# Shaping a Minibinder Against LuxP

A surface that mixes exposed hydrocarbon with charged groups poses a chemical problem: a binder must cover the nonpolar patches without stripping water from polar groups that it cannot pair. The site considered here, on the autoinducer 2-binding periplasmic protein LuxP from Vibrio, presented such a mixture.

Target sequence: MREFLLLLMVSVALAPRAYASSDYSIGVSVADLTNPYFVKMIKSIKSEVAELPNKSIDVIVRSSAYDLDRQIQQIESFIDKKVDLIMLVASDELAIAPAVIRAQRAGIRVIAVDVRASGADVTITTDNIQAGEISCLNLVNKLNEKGKVLIINGPPVSASLDRVAGCKSVLNDYPDIELLDANLNGTGSYDGGLEAMAYALHAYEKIDGVFAINDPTALGAEQALLQSGAHVWITSVDGAPLVIEALKENRQNWLGTAAQFPAQMSSKAVQIGLELIGGGKVEKELVLIQPEFINASNYRAFSGW

The starting design was a 71-residue minibinder with two helices and a C-terminal loop.

Starting sequence: MKTKEEFIKALRDNKKETNEAILNLIDDPDLSDKELFKIVEEIIKEYRKRRRKIHADYSDNGDFPFLFLFF

The two are predicted to dock like this:
Amino acid sequence: MREFLLLLMVSVALAPRAYASSDYSIGVSVADLTNPYFVKMIKSIKSEVAELPNKSIDVIVRSSAYDLDRQIQQIESFIDKKVDLIMLVASDELAIAPAVIRAQRAGIRVIAVDVRASGADVTITTDNIQAGEISCLNLVNKLNEKGKVLIINGPPVSASLDRVAGCKSVLNDYPDIELLDANLNGTGSYDGGLEAMAYALHAYEKIDGVFAINDPTALGAEQALLQSGAHVWITSVDGAPLVIEALKENRQNWLGTAAQFPAQMSSKAVQIGLELIGGGKVEKELVLIQPEFINASNYRAFSGW
Amino acid sequence: MKTKEEFIKALRDNKKETNEAILNLIDDPDLSDKELFKIVEEIIKEYRKRRRKIHADYSDNGDFPFLFLFF
């Protein structure tokens, strides 16, 4: 009786579920999962990979939480695991370069996704200058070309820098628009946006419009405005579900958001990644995805992320 | 929690732990995308509660307003 039970337990232990030996592995390091944009990006990468015919790809995901040293350790872990590809949302465009170069010296191709990573083989990103431009042009138009505008900045990554640069280039064309500040760092987060907006409301007598570099920051800014009772027109970037709901509800501060397309970005990253793993050449070092401004007039036609 | 260093560490740990919690849900085969995003919203609400408590505990020490620590 005991010997038969032992043989049964050994048979169950020796007949594991089929562990598919993957053909390839991809290391993915994203910036911050408290931003739903990156949650959608990861789901889209995994979905795209799972639907590939005749290929088994193991996807290893990490989040840096915008901690550079943590992200460097994640890249080192991917090198130690001998992944075939790294998809990287850099916490710091320049300071990540030594880790990127080390991965490449180990034979690992590196795709920068969403933001630049110095040394990466390819960058796939939104046209972030255009995202800043369209968001701030919509503010200017709403303000009838006159008023006081705040920019809530983000982490020092290319998406933040380019959106701010695009916004500034528009505001500079309108002499009756005053840019109050562009240096408040909202950290790309709800809490940072709340704190930056609350600070600005104490520092400046009047604010007519705010451009926040992403939707989490803008939602935080909205909370600060609700707590103070101030009315400030909000534009942002992402097209996140919570901002689309704000537009549907006609919430009084929301003007719109420059939508990104995380599923399309993820599909491009997988497609190009497979070409690179197969020894293919990079046709373009920079792939830009066009943003779309979403507001109360057009949200019905927006299919979402 | 008493020092500026302990305060900053508490904020960083709260963010890292929240990121790990969300990461663990992404692979749950029982969750649709809609269900995942709804649960992620609840996790972020709890993250914000903990962050407010960390700030409140630090402010009770009579230190600078938190906003100036990030500029």

All structures and changes in binding described here were predicted by computation, and none was measured. Each variant was made from the best design so far, called the baseline, and compared with it.

## The helices and their neighboring loop

The first variant carried F66H, at a binder loop position where phenylalanine had rested against target E195. Introducing F66H left the predicted affinity about where it was. The histidine found no lasting partner, and binder H55 lost its hydrogen bond to target E195, while binder K15 gained contact with target A65. The contacts with E195 probably contributed little, and the edit was not kept.

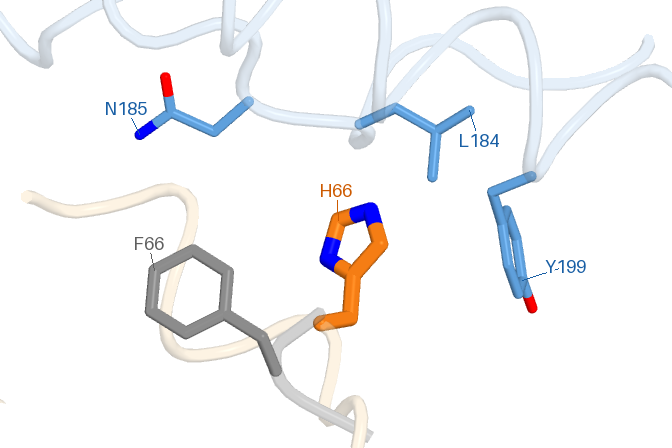
F66H near target L184, N185 and Y199, with the old binder laid onto the new pose and the old side chain in gray, the new in orange and target residues in blue. Here and below, any dashes link polar atoms that lie close in one sampled model; a bond that most other predictions lack is treated as absent in the text.

The next variant combined K16N/T18H/Y47T. Binder K16 had lain against target D67 and R70, forming a salt bridge with D67, while T18 had touched target T34 and Y47 had grazed target D191. As for this combination, the binder ended up binding far worse in the model. N16 retained only the contact with R70, and neither H18 nor T47 engaged the target steadily. The lost charge pair or a poor fit of the larger histidine may have contributed, but the effects could not be separated.

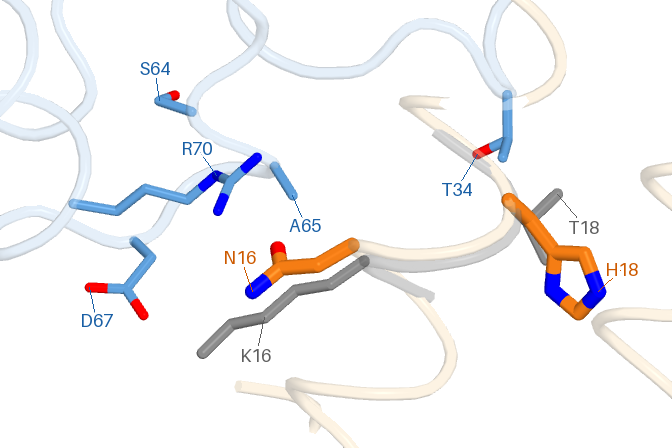
K16N and T18H with target T34, S64, A65, D67 and R70.

D27E lengthened a binder side chain that had formed a salt bridge with target K46. With D27E, computed binding came out about equal to the baseline. The glutamate only brushed target K46 and V61, which suggested that the original bridge was worth little. Exposed charge pairs often are, because water competes for both partners. D27 stayed in the baseline.

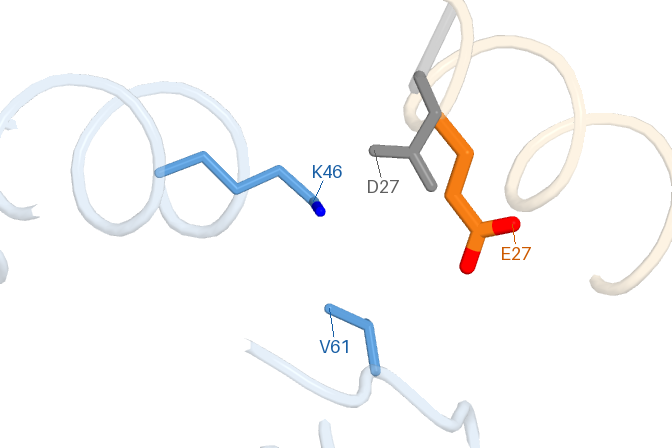
D27E with target K46 and V61.

F37D replaced a ring on binder helix 2 that had covered target P36, V39 and K40. According to the structural model, F37D decreased binding. The aspartate formed a salt bridge with target K43 but reproduced none of the ring's packing, and binder T18 lost contact with target T34. A new charge pair apparently could not pay for uncovering proline, valine and the hydrocarbon stem of lysine.

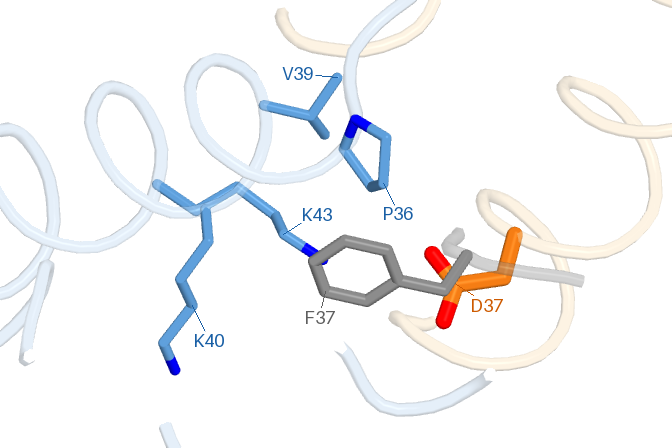
F37D with target P36, V39, K40 and K43.

K16F/L23Q/I26K altered helix 1. Binder K16 had contacted target D67 and R70, L23 had met target L33 and V61, and I26 had nestled among target L33, I42, K43 and K46. From the prediction, it seemed that this variant bound far less strongly than the baseline. It could not be placed reliably on the target, so its contacts were unknown. Putting polar groups at positions 23 and 26 plausibly spoiled a hydrophobic face, although K16F may have shared responsibility.

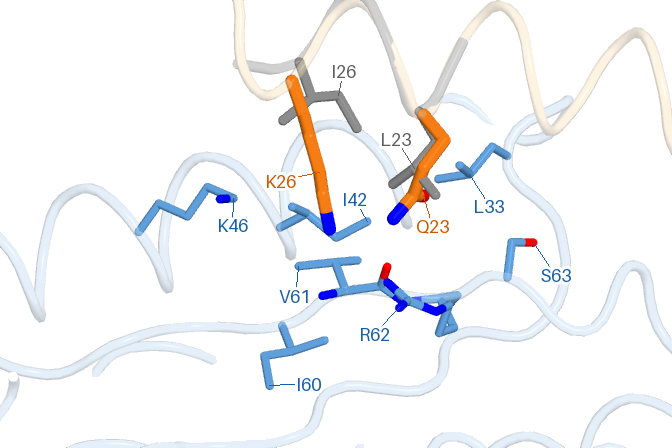
I26K and L23Q, laid onto the earlier design's pose, with target L33, I42, K46, V61 and S63.

In N14T/R51K/F66H, binder N14 had lacked a steady partner, R51 had touched target D191 and paired with E195, and F66 had also touched E195. After these edits, the binder showed predicted affinity on a par with the baseline. T14 remained free, H66 skimmed E195, and K51 formed its salt bridge with D191 instead. Keeping a positive charge beside these acidic target residues may explain the tolerance. None of the edits was carried forward.

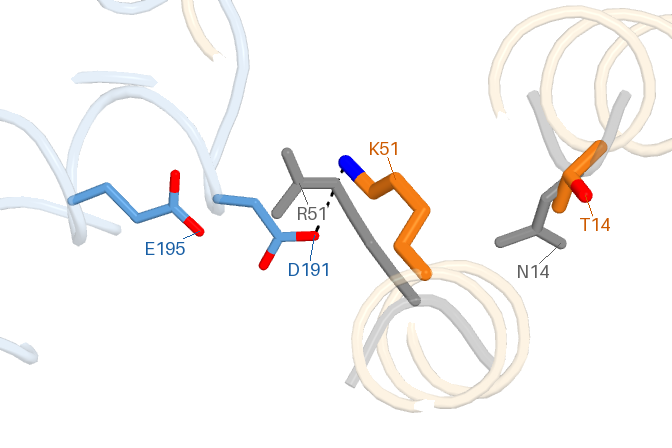
R51K and N14T with target D191 and E195.

K15R/F37Q/R51E changed binder K15, which had paired with target D32, along with F37 over target P36, V39 and K40, and R51 beside target D191 and E195. Introducing these edits sharply lowered the predicted affinity. No dependable bound arrangement emerged. Removing the ring had already been costly in F37D, and E51 would be expected to repel the target's carboxylates, but no single edit could be assigned the loss.

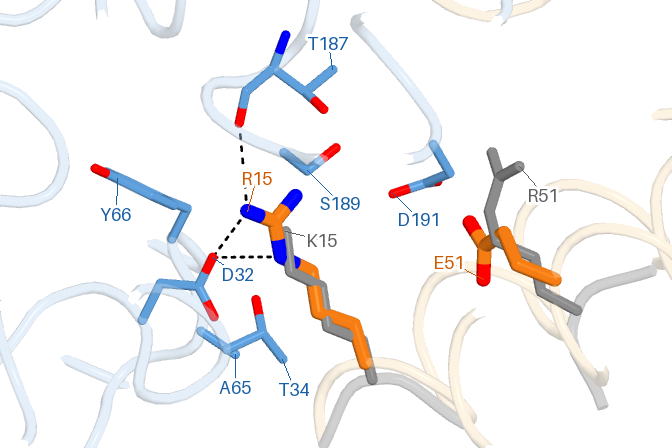
K15R and R51E with target D32, T34, A65, Y66, T187 and D191.

## The middle of helix 1

The baseline was still the starting design when N19V was tried. Binder N19 had hydrogen-bonded to target D32, S63 and the backbone of L33, and had packed against L33, S63 and A65. As for N19V, the binder ended up with better predicted binding, and this variant became the baseline.

Valine sat against target L33 and S63 without those hydrogen bonds, and the binder shifted. Binder K15 gained contact with target T34 and I22 with target V39, while K16 left target D67 and T18 left T34. Binder R12 also approached the like-charged target R70. Burying an amide carries a desolvation cost that hydrogen bonds do not always repay, so a small nonpolar group may have suited this spot better. The shift itself may also have helped.

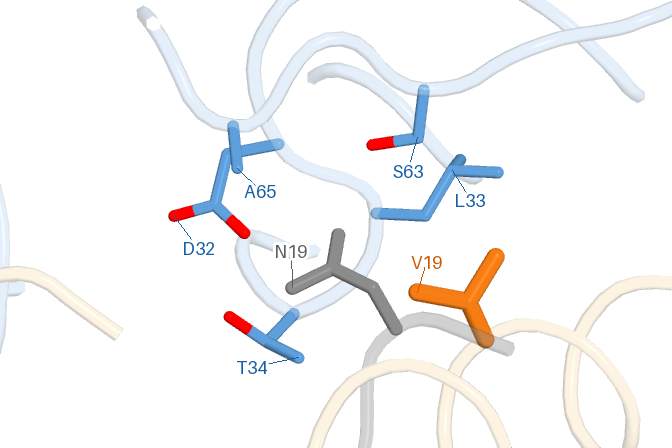
N19V with target D32, L33, T34, S63 and A65.

## The C-terminal loop and the early turns of helix 1

F68Q replaced a binder loop residue that made only glancing contact with target D191 in the new baseline. With F68Q, modelled binding came out far weaker. The glutamine held no steady contact, binder R52 lost its salt bridges to target D191 and E195, and binder L69 came away from D191. The ring's own contact did not explain so large a loss. It may have held the loop and neighboring helix in position.

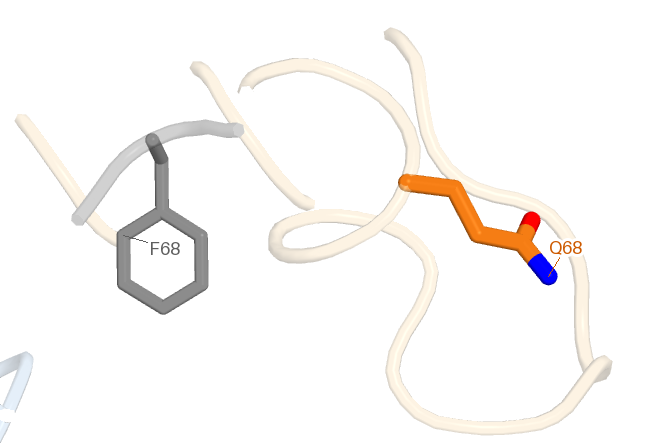
F68Q, with the old binder laid onto the new pose and no target residue close enough to draw.

K15Y/K16D/F70Y involved both helix 1 and the loop. Binder K15 had paired with target D32 and touched T34, K16 now had no steady partner, and F70 had rested on target T187. According to the structural model, these edits increased binding, and all were carried into the baseline alongside N19V.

Y15 hydrogen-bonded to target D32 and S63 while lying against T34, S63 and A65. D16 formed a salt bridge with target R70. Y70 contacted target Y66, P155 and T187 and hydrogen-bonded to N185. Binder F71 also settled against target A65 and R70, although some contacts with target D191 and E195 disappeared. Tyrosine offers both a broad ring and a hydroxyl, which probably suited these partly polar patches, and aspartate complemented the arginine. The gain could be credited only to the set.

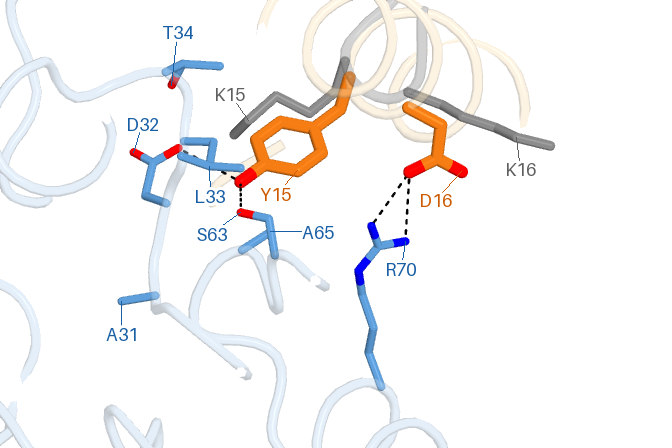
K15Y and K16D with target D32, T34, S63, A65 and R70.

G62P replaced a binder loop glycine that had no persistent contact with the target. It seemed from the model that this variant bound about as strongly as the baseline. Proline likewise found no partner. Restricting the backbone here apparently offered no advantage, and glycine was retained.

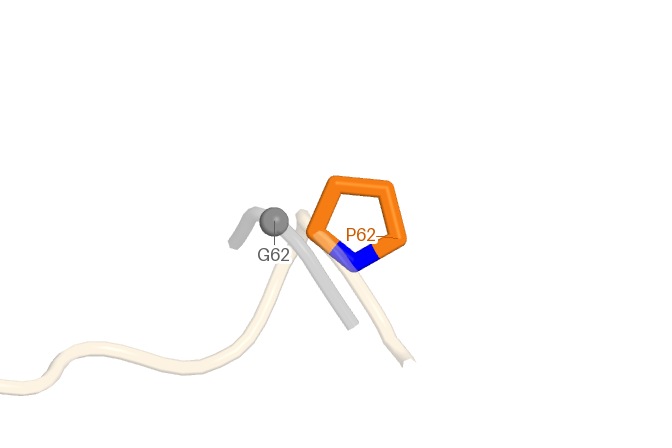
G62P, with no target residue near enough to be shown.

Y15K/T18E/Y70F restored two starting residues and added an acid. Binder Y15 had engaged target D32, T34, S63 and A65, T18 had just reached target T34, and Y70 had met target Y66, P155, N185 and T187. After these edits, the binder showed a large loss in predicted affinity, and its position on the target became uncertain. Losing the tyrosine contacts probably mattered, yet K15 and F70 had been workable in earlier baselines. Their new company was D16 and E18, so repulsion between binder E18 and target D32 was one possible, untested contributor.

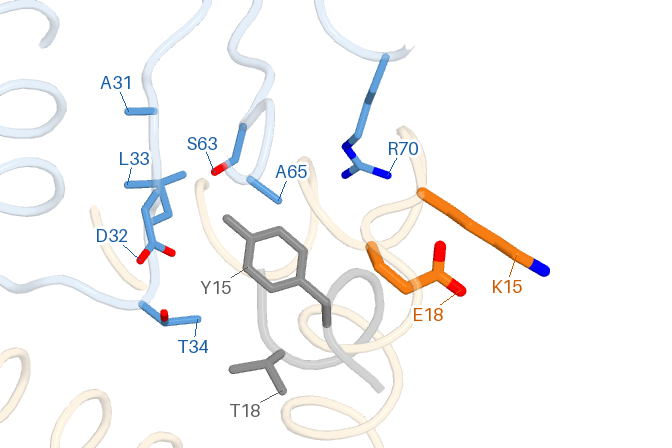
Y15K and T18E, laid onto the earlier design's pose, with target D32, L33, T34, S63 and A65.

## The flanks of the helices

N24E placed a charge on binder helix 1, where asparagine had made no lasting target contact. Introducing N24E kept the computed affinity about the same. The glutamate also stayed free, presumably facing solvent. Binder R52 gained some packing against target D191 without evident benefit, and the edit was not adopted.

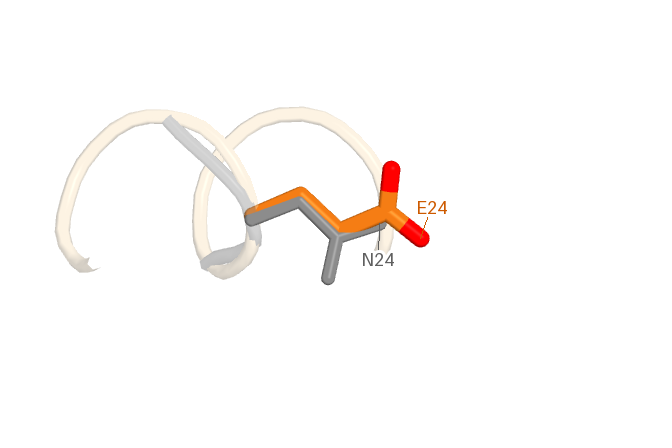
N24E, with no target residue close enough to appear.

R12K/Y47K/R50K put lysines at binder positions of which only Y47 had held a steady contact, against target T34. As for these edits, the binder ended up binding about as well as before in the prediction. K12 and K50 stayed unengaged, and K47 only brushed T34. New contacts from binder T18 to target T34 and from binder I22 to target L33 may have compensated for the ring. The baseline was unchanged.

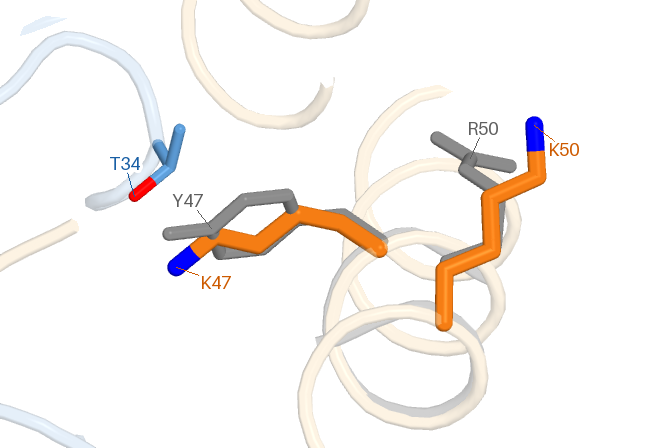
Y47K and R50K with target T34.

## The interface as a whole

The best design overall carried K15Y/K16D/N19V/F70Y. It was predicted to bind far better than the starting design, and its interface was modelled with confidence.

Final sequence: MKTKEEFIKALRDNYDETVEAILNLIDDPDLSDKELFKIVEEIIKEYRKRRRKIHADYSDNGDFPFLFLYF

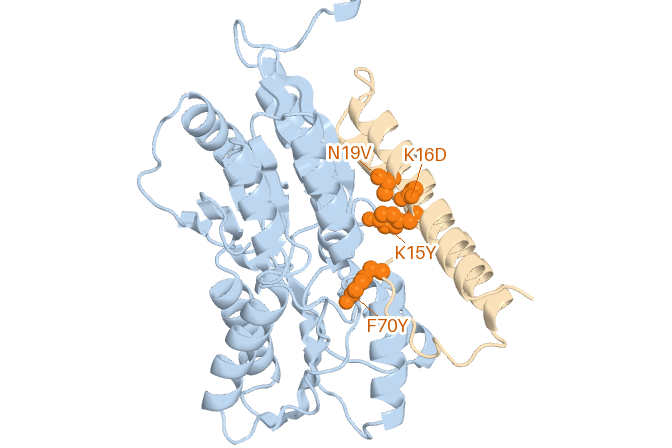
The final complex, with the target in pale blue, the binder in pale orange and side chains that differ from the start as orange spheres.

The predictions favored a nonpolar center. Binder V19, I22, L23 and I26 covered target L33, V39, I42 and V61, while binder F37, V40 and I44 extended the packing across target T34, P36 and V39. Single edits supported a small hydrophobic residue over an amide at position 19, and a ring over an acid at position 37.

Around this center, the predictions favored tyrosines at binder positions 15 and 70 together with an acid at 16, opposite target R70. They also favored keeping binder F68, despite its slight direct contact. The salt bridge from binder D27 appeared dispensable, and positions 24, 62 and 66 tolerated the edits tried.

The clearest choices to avoid were aspartate at binder position 37 and glutamine at 68. Less certainly, because they appeared only alongside other edits, the predictions disfavored polar residues at binder positions 23 and 26, histidine or glutamate at 18, and an acid at 51 facing target D191 and E195.